# A nanobody against Stage III sporulation protein D

A tyrosine sits in the middle of a largely helical site on Stage III sporulation protein D from an Acholeplasmataceae bacterium, offering a ring to pack against and a hydroxyl for hydrogen bonds. The binder is a nanobody. All structures and outcomes here are computed predictions about the interface, untested by experiment.

Target sequence: MDYDIRLRVLKAAEIFLSDKSTVRGVAKQVDCSKSTVHKDLTERLPLLNQNLFLEVRNLLEYNKSIRHIRGGEATRRKFIRERQEKAE

Starting nanobody: QVQLQESGGGLVQAGGSLRLSCTASGRTSGTLGMGWFRQAPGKEREFVATVRQINGITDYADSVKGRFTISRDNAKNTVYLQMNSLKPEDTAVYYCAAINLLSPLGGDYEVYWGQGTQVTVSS

Predicted structure:
Amino acid sequence: MDYDIRLRVLKAAEIFLSDKSTVRGVAKQVDCSKSTVHKDLTERLPLLNQNLFLEVRNLLEYNKSIRHIRGGEATRRKFIRERQEKAE
Amino acid sequence: QVQLQESGGGLVQAGGSLRLSCTASGRTSGTLGMGWFRQAPGKEREFVATVRQINGITDYADSVKGRFTISRDNAKNTVYLQMNSLKPEDTAVYYCAAINLLSPLGGDYEVYWGQGTQVTVSS
């Protein structure tokens, strides 16, 4: 992996774990596309630092969960679980 | 799995305050964040506040900003919602939510819900 790419990937992770917390916000700060930042954090970062990747992955999952819960996905998942619990 | 126990609901006059608590027990090691949602009769459940595990960053619905404060005691696995300047439109069942990793390696999440606590704000 090229040195310039390694620096970009590690910087993107640092920014993402700070108070920016979104791929879009990181992309604006590092002047890269959202898709580039997402690839940096999900595909390139594990090759550089697995522990840091796990922190980034956890934050990505948290952000996804909040979007779904606020958008009604949590209501749908609650119905699925309630049916499964009844079937037992 | 994770069990959530809410407390602190009740009846209060407009302008008053309440403090909700939610304690998580069971498998809590994979917690990504905790928060509060509410549901008024005939309405869909709506977001109120969250606190994420990473850096303790909080977020609030616009309707409660400046009036509600979420906080967390990691040692007690407890999240609090301090509700000040309560209005009749805050009347709802308040649900605690915990967001946990489904698996340490799987990269997905699971949401656990409490049973809810009734908050009633009289005019």

Residues are numbered sequentially along each chain, not by an antibody scheme. The tyrosine, target Tyr62, initially meets all three binding loops: CDR1, CDR2 and CDR3. Each round edits the parent sequence, meaning the best nanobody so far, and edits carry forward only when they improve on it.

## CDR3 and the loops beside it

Round 1 changes Leu105 to Ile and Val111 to Ala. The leucine grazes target Arg57, and the valine rests against target Ile69. The pair is expected to reduce affinity sharply, and no reliable bound arrangement emerges. Alanine may be too short to cover the target's isoleucine, though neither edit is tested alone.

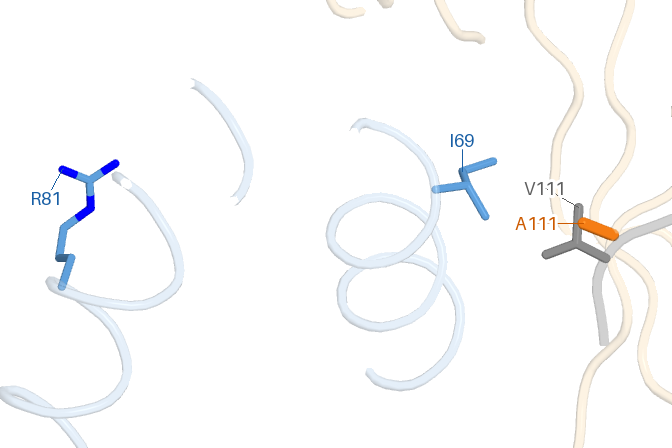
Val111 to Ala beside target Ile69 and Arg81, with the old side chain gray, the new one orange and target residues blue. Throughout, dashed lines are the polar contacts of just the one model drawn; only those that persist from model to model count as bonds in the text.

Round 2 changes Glu110 to Tyr, at a position with no lasting target contact. This is expected to reduce affinity, and the nanobody's placement becomes uncertain. The contacts do not explain the loss.

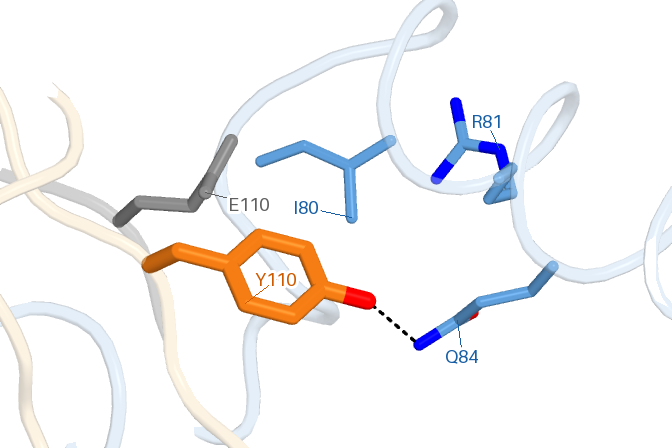
Glu110 to Tyr, with target Ile80, Arg81 and Gln84.

Round 3 combines Gly33 to Arg, Asn55 to His and Asp108 to Ser. Gly33 brushes target Tyr62, Asn55 hydrogen bonds to the backbone of target Leu17, and Asp108 lies near the like charge of target Glu61. Predicted affinity is greatly reduced, with no dependable model of the complex. Crowding by arginine or loss of the hydrogen bond could outweigh any relief from charge repulsion.

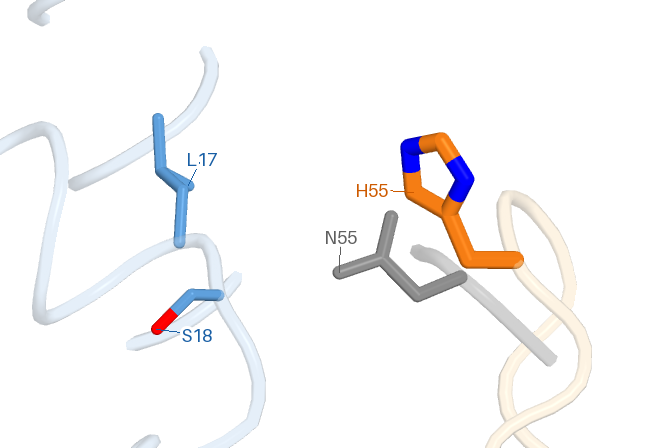
Asn55 to His, laid onto the parent's pose near target Leu17 and Ser18.

Round 4 changes Leu101 to Trp, where the leucine just reaches target Arg57 and Asn58. The edit is expected to reduce affinity and leaves the binding geometry unresolved. Perhaps the loops of this parent sequence cannot readily accommodate the large ring.

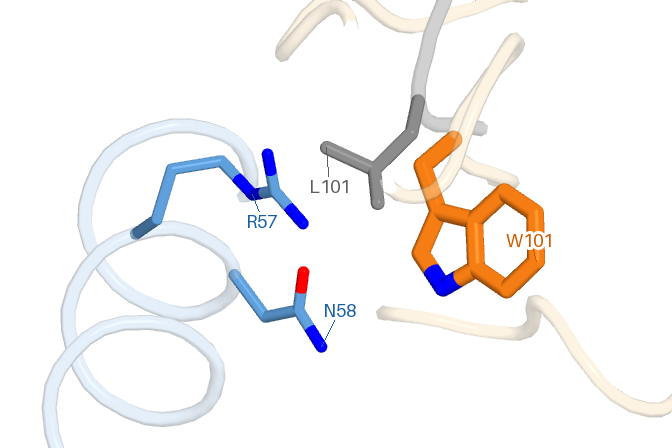
Leu101 to Trp beside target Arg57 and Asn58.

## Around target Glu61, Tyr62 and Ile69

Round 5 changes Leu32 to Ile in CDR1, where the leucine lies against target Asn58, Glu61 and Tyr62. Reduced affinity is expected. Isoleucine keeps the latter two partners but loses Asn58. Binder Leu101 gains contact with target Glu61, while CDR2 loses contacts with target Ser18 and Leu59. Branching closer to the backbone may disturb how the loops sit in this parent sequence.

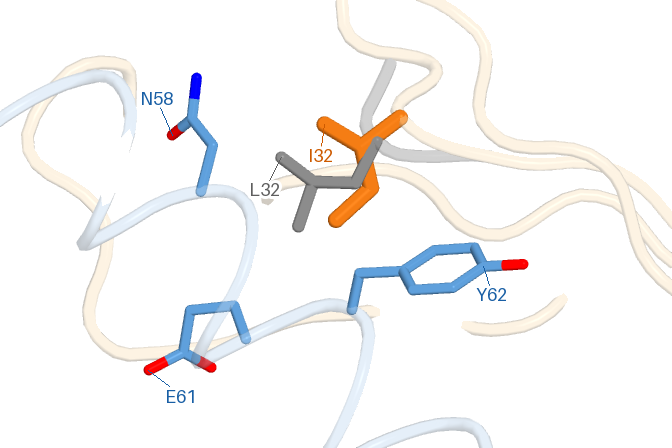
Leu32 to Ile, with target Asn58, Glu61 and Tyr62.

Round 6 pairs Asp59 to Leu with Gly107 to Phe. The aspartate forms a salt bridge with target Arg70, and the glycine skims target Arg57 and Glu61. Together the edits are expected to reduce affinity, and the complex cannot be modelled with confidence. Leucine cannot form a salt bridge and phenylalanine needs far more room than glycine, so either could be responsible.

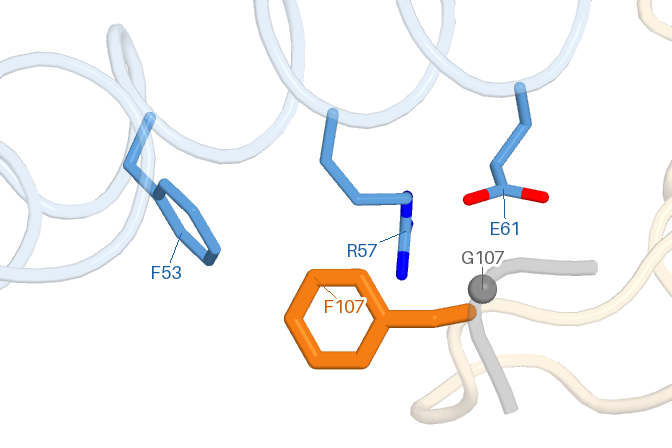
Gly107 to Phe near target Phe53, Arg57 and Glu61.

Round 7 changes Gly33 to Asn, Arg52 to Leu and Ile54 to Val. Gly33 lightly touches target Tyr62, and Ile54 meets target Leu59. Arg52 lies against both of those target residues and hydrogen bonds to the backbone of target Ser18. A large reduction in affinity is expected. With no trustworthy structure, crowding at position 33 and lost CDR2 contacts both remain possible causes.

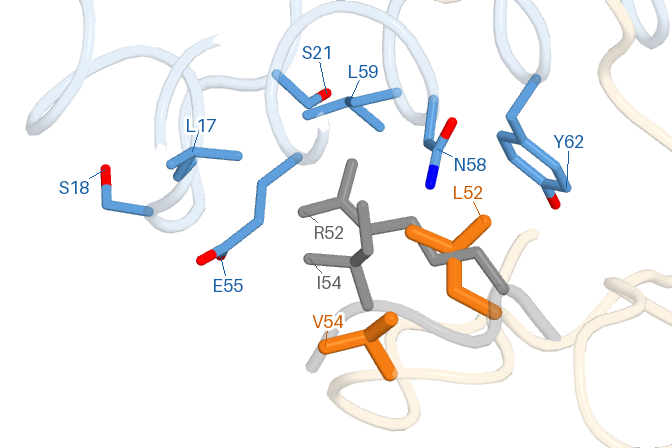
Arg52 to Leu and Ile54 to Val, laid onto the parent's pose near target Ser18, Leu59 and Tyr62.

Round 8 changes Leu105 to Pro and Val111 to Leu, replacing residues that graze target Arg57 and press against target Ile69, respectively. This is expected to reduce affinity. Pro105 makes no stable contact, while Leu111 reaches target Ile69 and Ala74. The nanobody shifts, bringing its Tyr109 against target His68 but losing CDR2 contacts with target Leu17, Ser18 and Leu59. Gains at one end of the site seem to come at the other's expense.

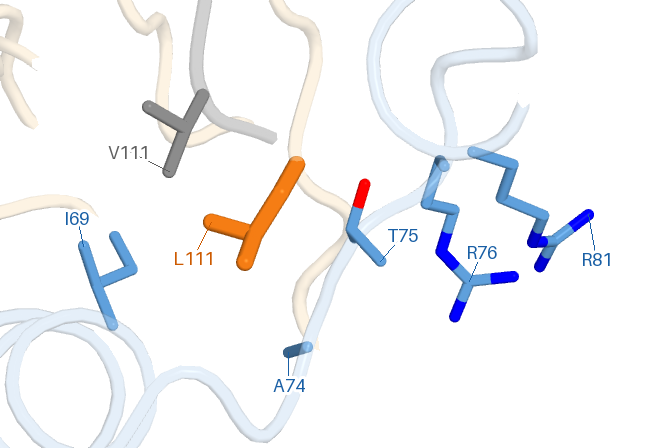
Val111 to Leu among target Ile69, Ala74, Thr75 and Arg76.

Round 9 changes Thr31 to Ser and Arg52 to Ala. The threonine has no regular partner, whereas the arginine engages target Ser18, Leu59 and Tyr62. The pair is expected to enhance affinity, and both edits enter the parent sequence. Ser31 stays free of the target. As the nanobody resettles, Ala52 lies against target Tyr62 and hydrogen bonds to it through its own backbone, and Ile54 reaches target Glu55. A small side chain plausibly lets CDR2 fit more closely around the tyrosine, although this round alone cannot separate the edits.

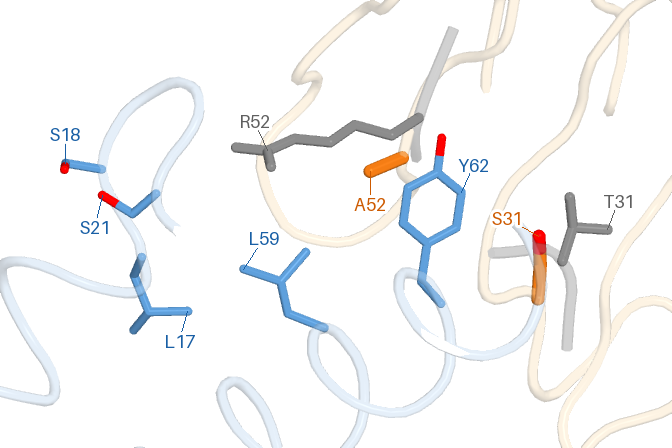
Arg52 to Ala and Thr31 to Ser, with target Ser18, Leu59 and Tyr62.

## The helical face from target Arg57 to Ile69

Round 10 changes Ala52 to Phe and Tyr109 to Leu. The alanine adjoins target Tyr62, while Tyr109 covers target Lys64 and Ser65 and hydrogen bonds to target His68. Affinity is expected to be much reduced, and no convincing complex is found. Phenylalanine may crowd the target's tyrosine, and leucine lacks a hydroxyl to offer the histidine.

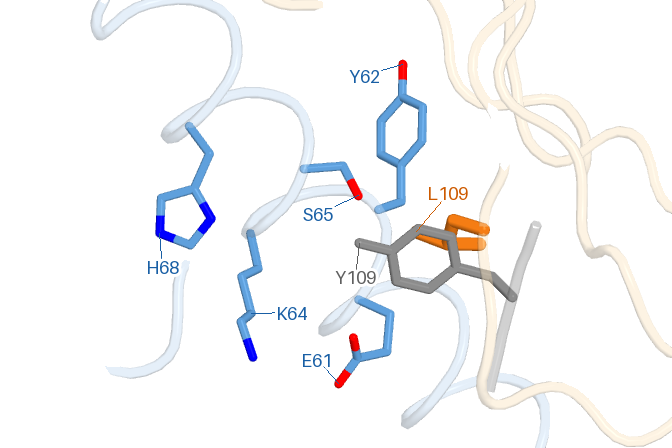
Tyr109 to Leu beside target Lys64, Ser65 and His68.

Round 11 changes Leu32 to Ala and Ile54 to Leu. Leu32 spans target Asn58, Glu61 and Tyr62, and Ile54 rests on target Glu55. These edits are expected to reduce affinity. Ala32 retains only target Tyr62, and Leu54 makes just glancing contacts. The nanobody moves, gaining a backbone hydrogen bond from Val51 to target Tyr62 but losing the bonds from Thr50 to that tyrosine and from Tyr109 to target His68. Thinner packing is a likely cause.

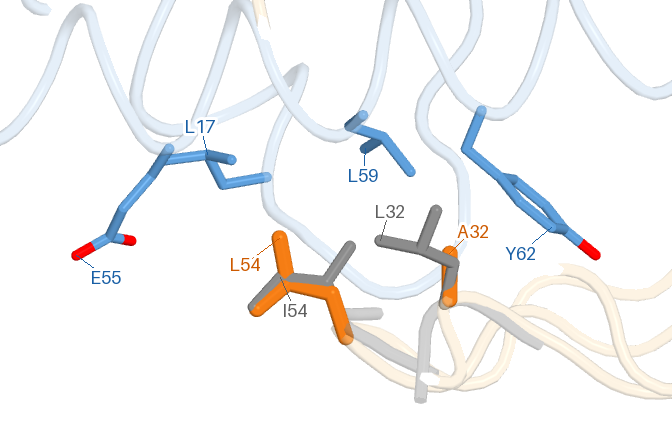
Ile54 to Leu and Leu32 to Ala near target Glu55, Leu59 and Tyr62, with the old binder laid onto the new pose.

Round 12 combines Leu32 to Tyr, Pro104 to Ser and Tyr109 to Pro. Leu32 and Tyr109 hold the contacts described above, and Pro104 brushes target Arg57. The prediction is for strongly reduced affinity, without a settled binding geometry. Proline at 109 removes an aromatic side chain and constrains the backbone, while tyrosine at 32 may be too bulky.

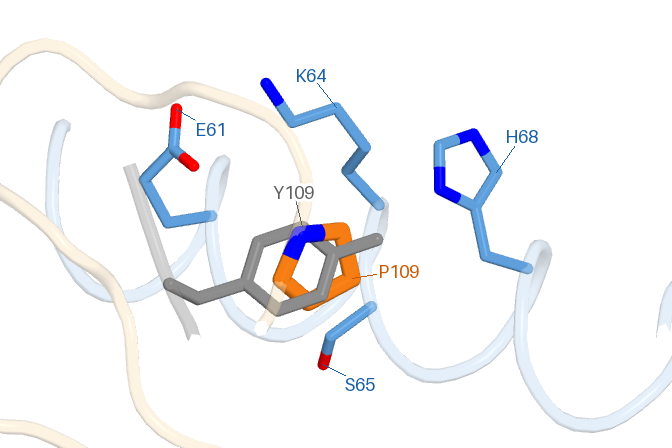
Tyr109 to Pro, laid onto the parent's pose beside target Glu61, Lys64, Ser65 and His68.

Round 13 changes Leu32 to Phe, Ile99 to Val and Val111 to Thr. Leu32 meets target Asn58, Glu61 and Tyr62, Ile99 bridges target Tyr62 and Ile69, and Val111 also touches that isoleucine. The set is expected to reduce affinity greatly, and its contacts cannot be assigned. Extra bulk at 32 or weaker hydrophobic cover of target Ile69 might contribute.

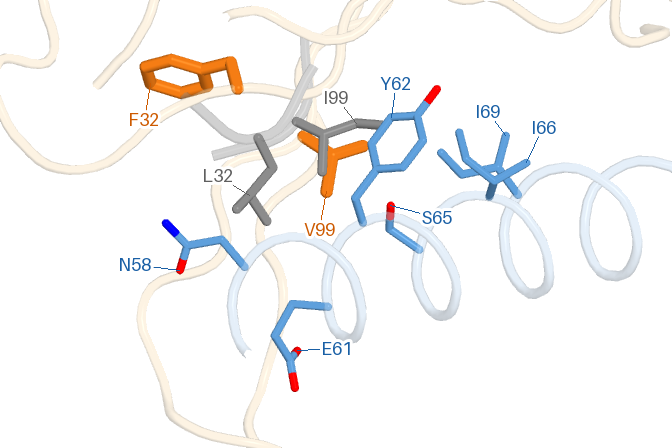
Ile99 to Val and Leu32 to Phe, laid onto the parent's pose near target Glu61, Tyr62 and Ile69.

Round 14 changes Ser29 to Asp, Leu32 to Ile and Leu101 to Trp. Ser29 has no persistent contact, Leu32 lies on target Asn58, Glu61 and Tyr62, and Leu101 skims target Arg57 and Asn58. Enhanced affinity is expected, so all three edits join the parent sequence. Trp101 now lies against target Arg57 and Glu61, Ile32 meets target Glu61 and Tyr62, and Asp29 remains unengaged. The nanobody shifts, giving up some contacts, including the Ala52 backbone bond, while its Ser31 backbone bonds to target Asn58 and its Asn55 to target Ser21.

Tryptophan's broad ring probably suits the hydrocarbon stems of those charged target residues. Yet the edits at 32 and 101 each lower predicted affinity when made alone in the starting nanobody. Their pairing, Asp29 or the round 9 edits could account for the difference.

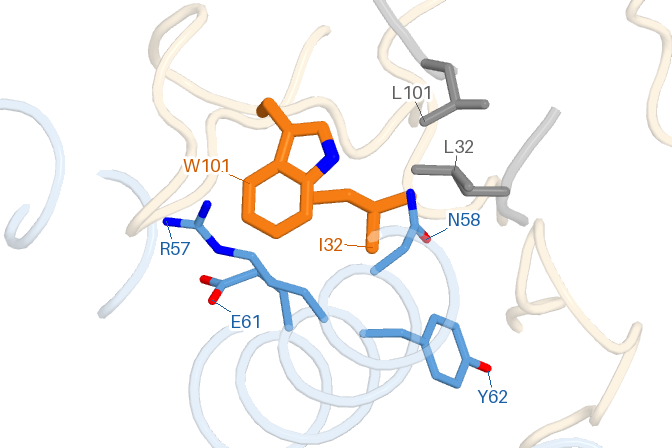
Leu32 to Ile and Leu101 to Trp, with target Arg57, Asn58, Glu61 and Tyr62.

## The neighbors of target Tyr62 and the CDR3 rim

Round 15 changes Ile32 to Asn, where the isoleucine contacts target Glu61 and Tyr62. This single edit is expected to reduce affinity severely, leaving no reliable placement. The two side chains are similar in size, which suggests that hydrophobic character matters here.

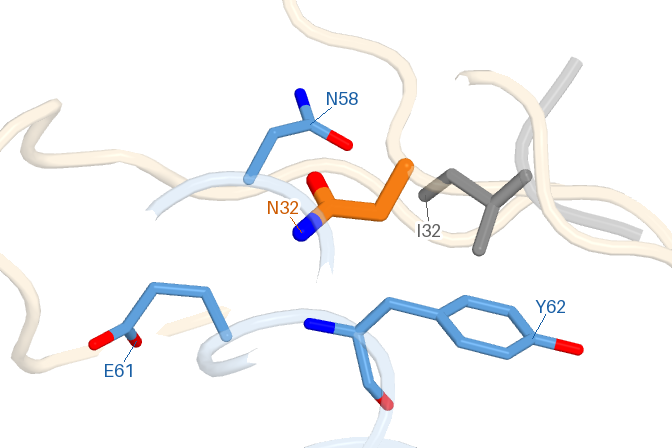
Ile32 to Asn beside target Asn58, Glu61 and Tyr62.

Round 16 changes Ala52 to Arg, restoring the starting residue where alanine now sits against target Tyr62. A steep reduction in affinity is expected, and the bound structure is uncertain. This isolates the preference for alanine over arginine in the current parent sequence, probably because little room remains for a long side chain.

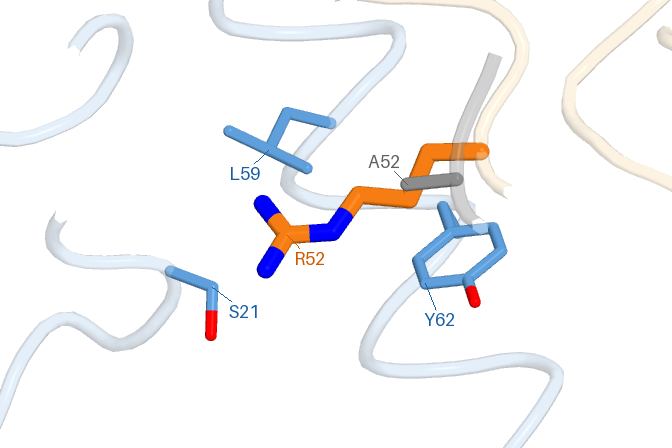
Ala52 to Arg near target Ser21, Leu59 and Tyr62.

Round 17 combines Thr50 to Lys, Leu102 to Ile and Gly107 to Ser. Thr50 hydrogen bonds to target Tyr62 and nestles against it and target Ile66. Leu102 has no consistent partner, and Gly107 grazes target Glu61. The edits are expected to reduce affinity sharply. Lys50 keeps the packing and hydrogen bonds to target Tyr62 and Ser65, while Ile102 and Ser107 make no lasting contact. The nanobody shifts, gaining further hydrogen bonds but losing the packing of its Ile99 on target Ile69 and its Tyr109 on target Ser65. The new bonds may not repay that loss or the cost of confining a charged lysine.

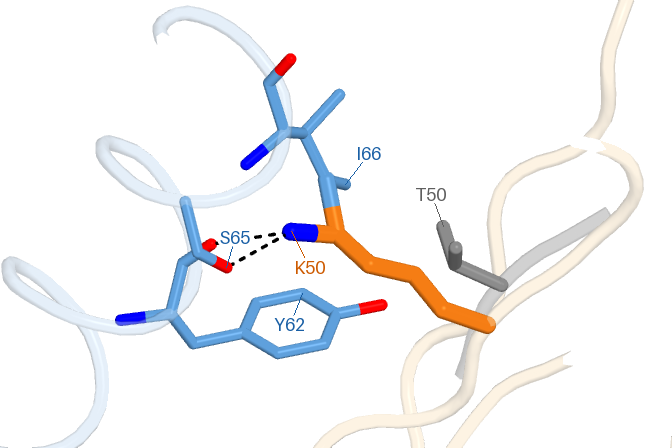
Thr50 to Lys, with target Tyr62, Ser65 and Ile66.

Round 18 changes Leu102 to Ala, at a position without stable target contact. The edit is expected to enhance affinity and is kept in the parent sequence. Alanine makes no stable contact either, so the contacts offer no explanation. An effect on the shape of CDR3 is possible.

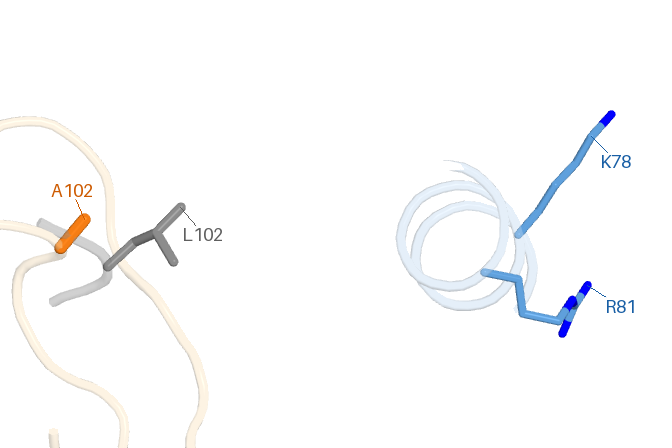
Leu102 to Ala, with target Lys78 and Arg81.

Round 19 changes Ala52 to Phe, where the alanine's methyl group adjoins target Tyr62. Predicted affinity is heavily reduced, and no credible complex results. As with arginine, excess bulk is the likely reason.

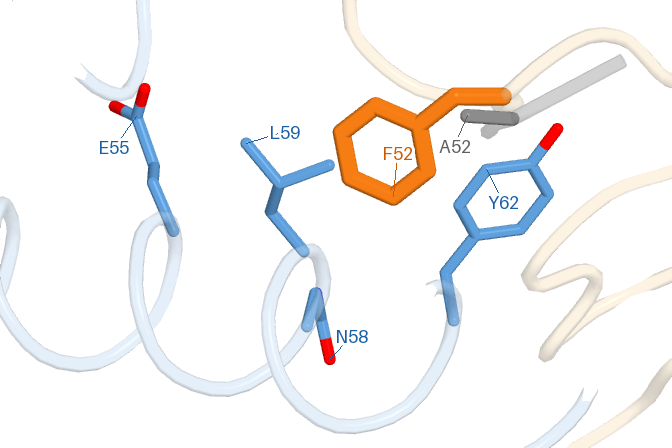
Ala52 to Phe among target Glu55, Asn58, Leu59 and Tyr62.

## The whole interface

The best design is the parent sequence from round 18, carrying Ser29 to Asp, Thr31 to Ser, Leu32 to Ile, Arg52 to Ala, Leu101 to Trp and Leu102 to Ala. Together these are expected to enhance affinity greatly over the start, although the interface is modelled with only moderate confidence.

Final nanobody: QVQLQESGGGLVQAGGSLRLSCTASGRTDGSIGMGWFRQAPGKEREFVATVAQINGITDYADSVKGRFTISRDNAKNTVYLQMNSLKPEDTAVYYCAAINWASPLGGDYEVYWGQGTQVTVSS

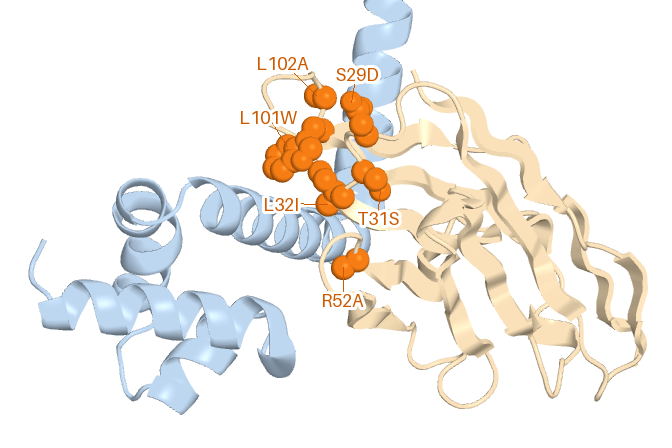
The final complex, with the target pale blue, the binder pale orange and side chains that differ from the start as orange spheres.

The predictions favor a close fit around target Tyr62: a small alanine at binder position 52, a medium aliphatic side chain at 32, and a compact hydrogen-bonding threonine retained at 50. Alongside the other kept edits, they favor tryptophan at 101 over target Arg57, Asn58 and Glu61, with alanine next to it at 102.

The favored design also keeps binder Asn55 bonded to target Leu17 and Ser21, and binder Tyr109 bonded to target His68 and Arg76, though neither these positions nor position 50 is edited alone. Its unedited framework contributes too, with Phe37 against target Ile69, Phe47 against target Arg70 and Glu44 in a salt bridge with target Arg77.

The predictions most clearly disfavor bulk at binder position 52, a polar asparagine at 32 and, less strongly, tyrosine at 110. They also argue against adding contacts in one place at the cost of those already made elsewhere on the site.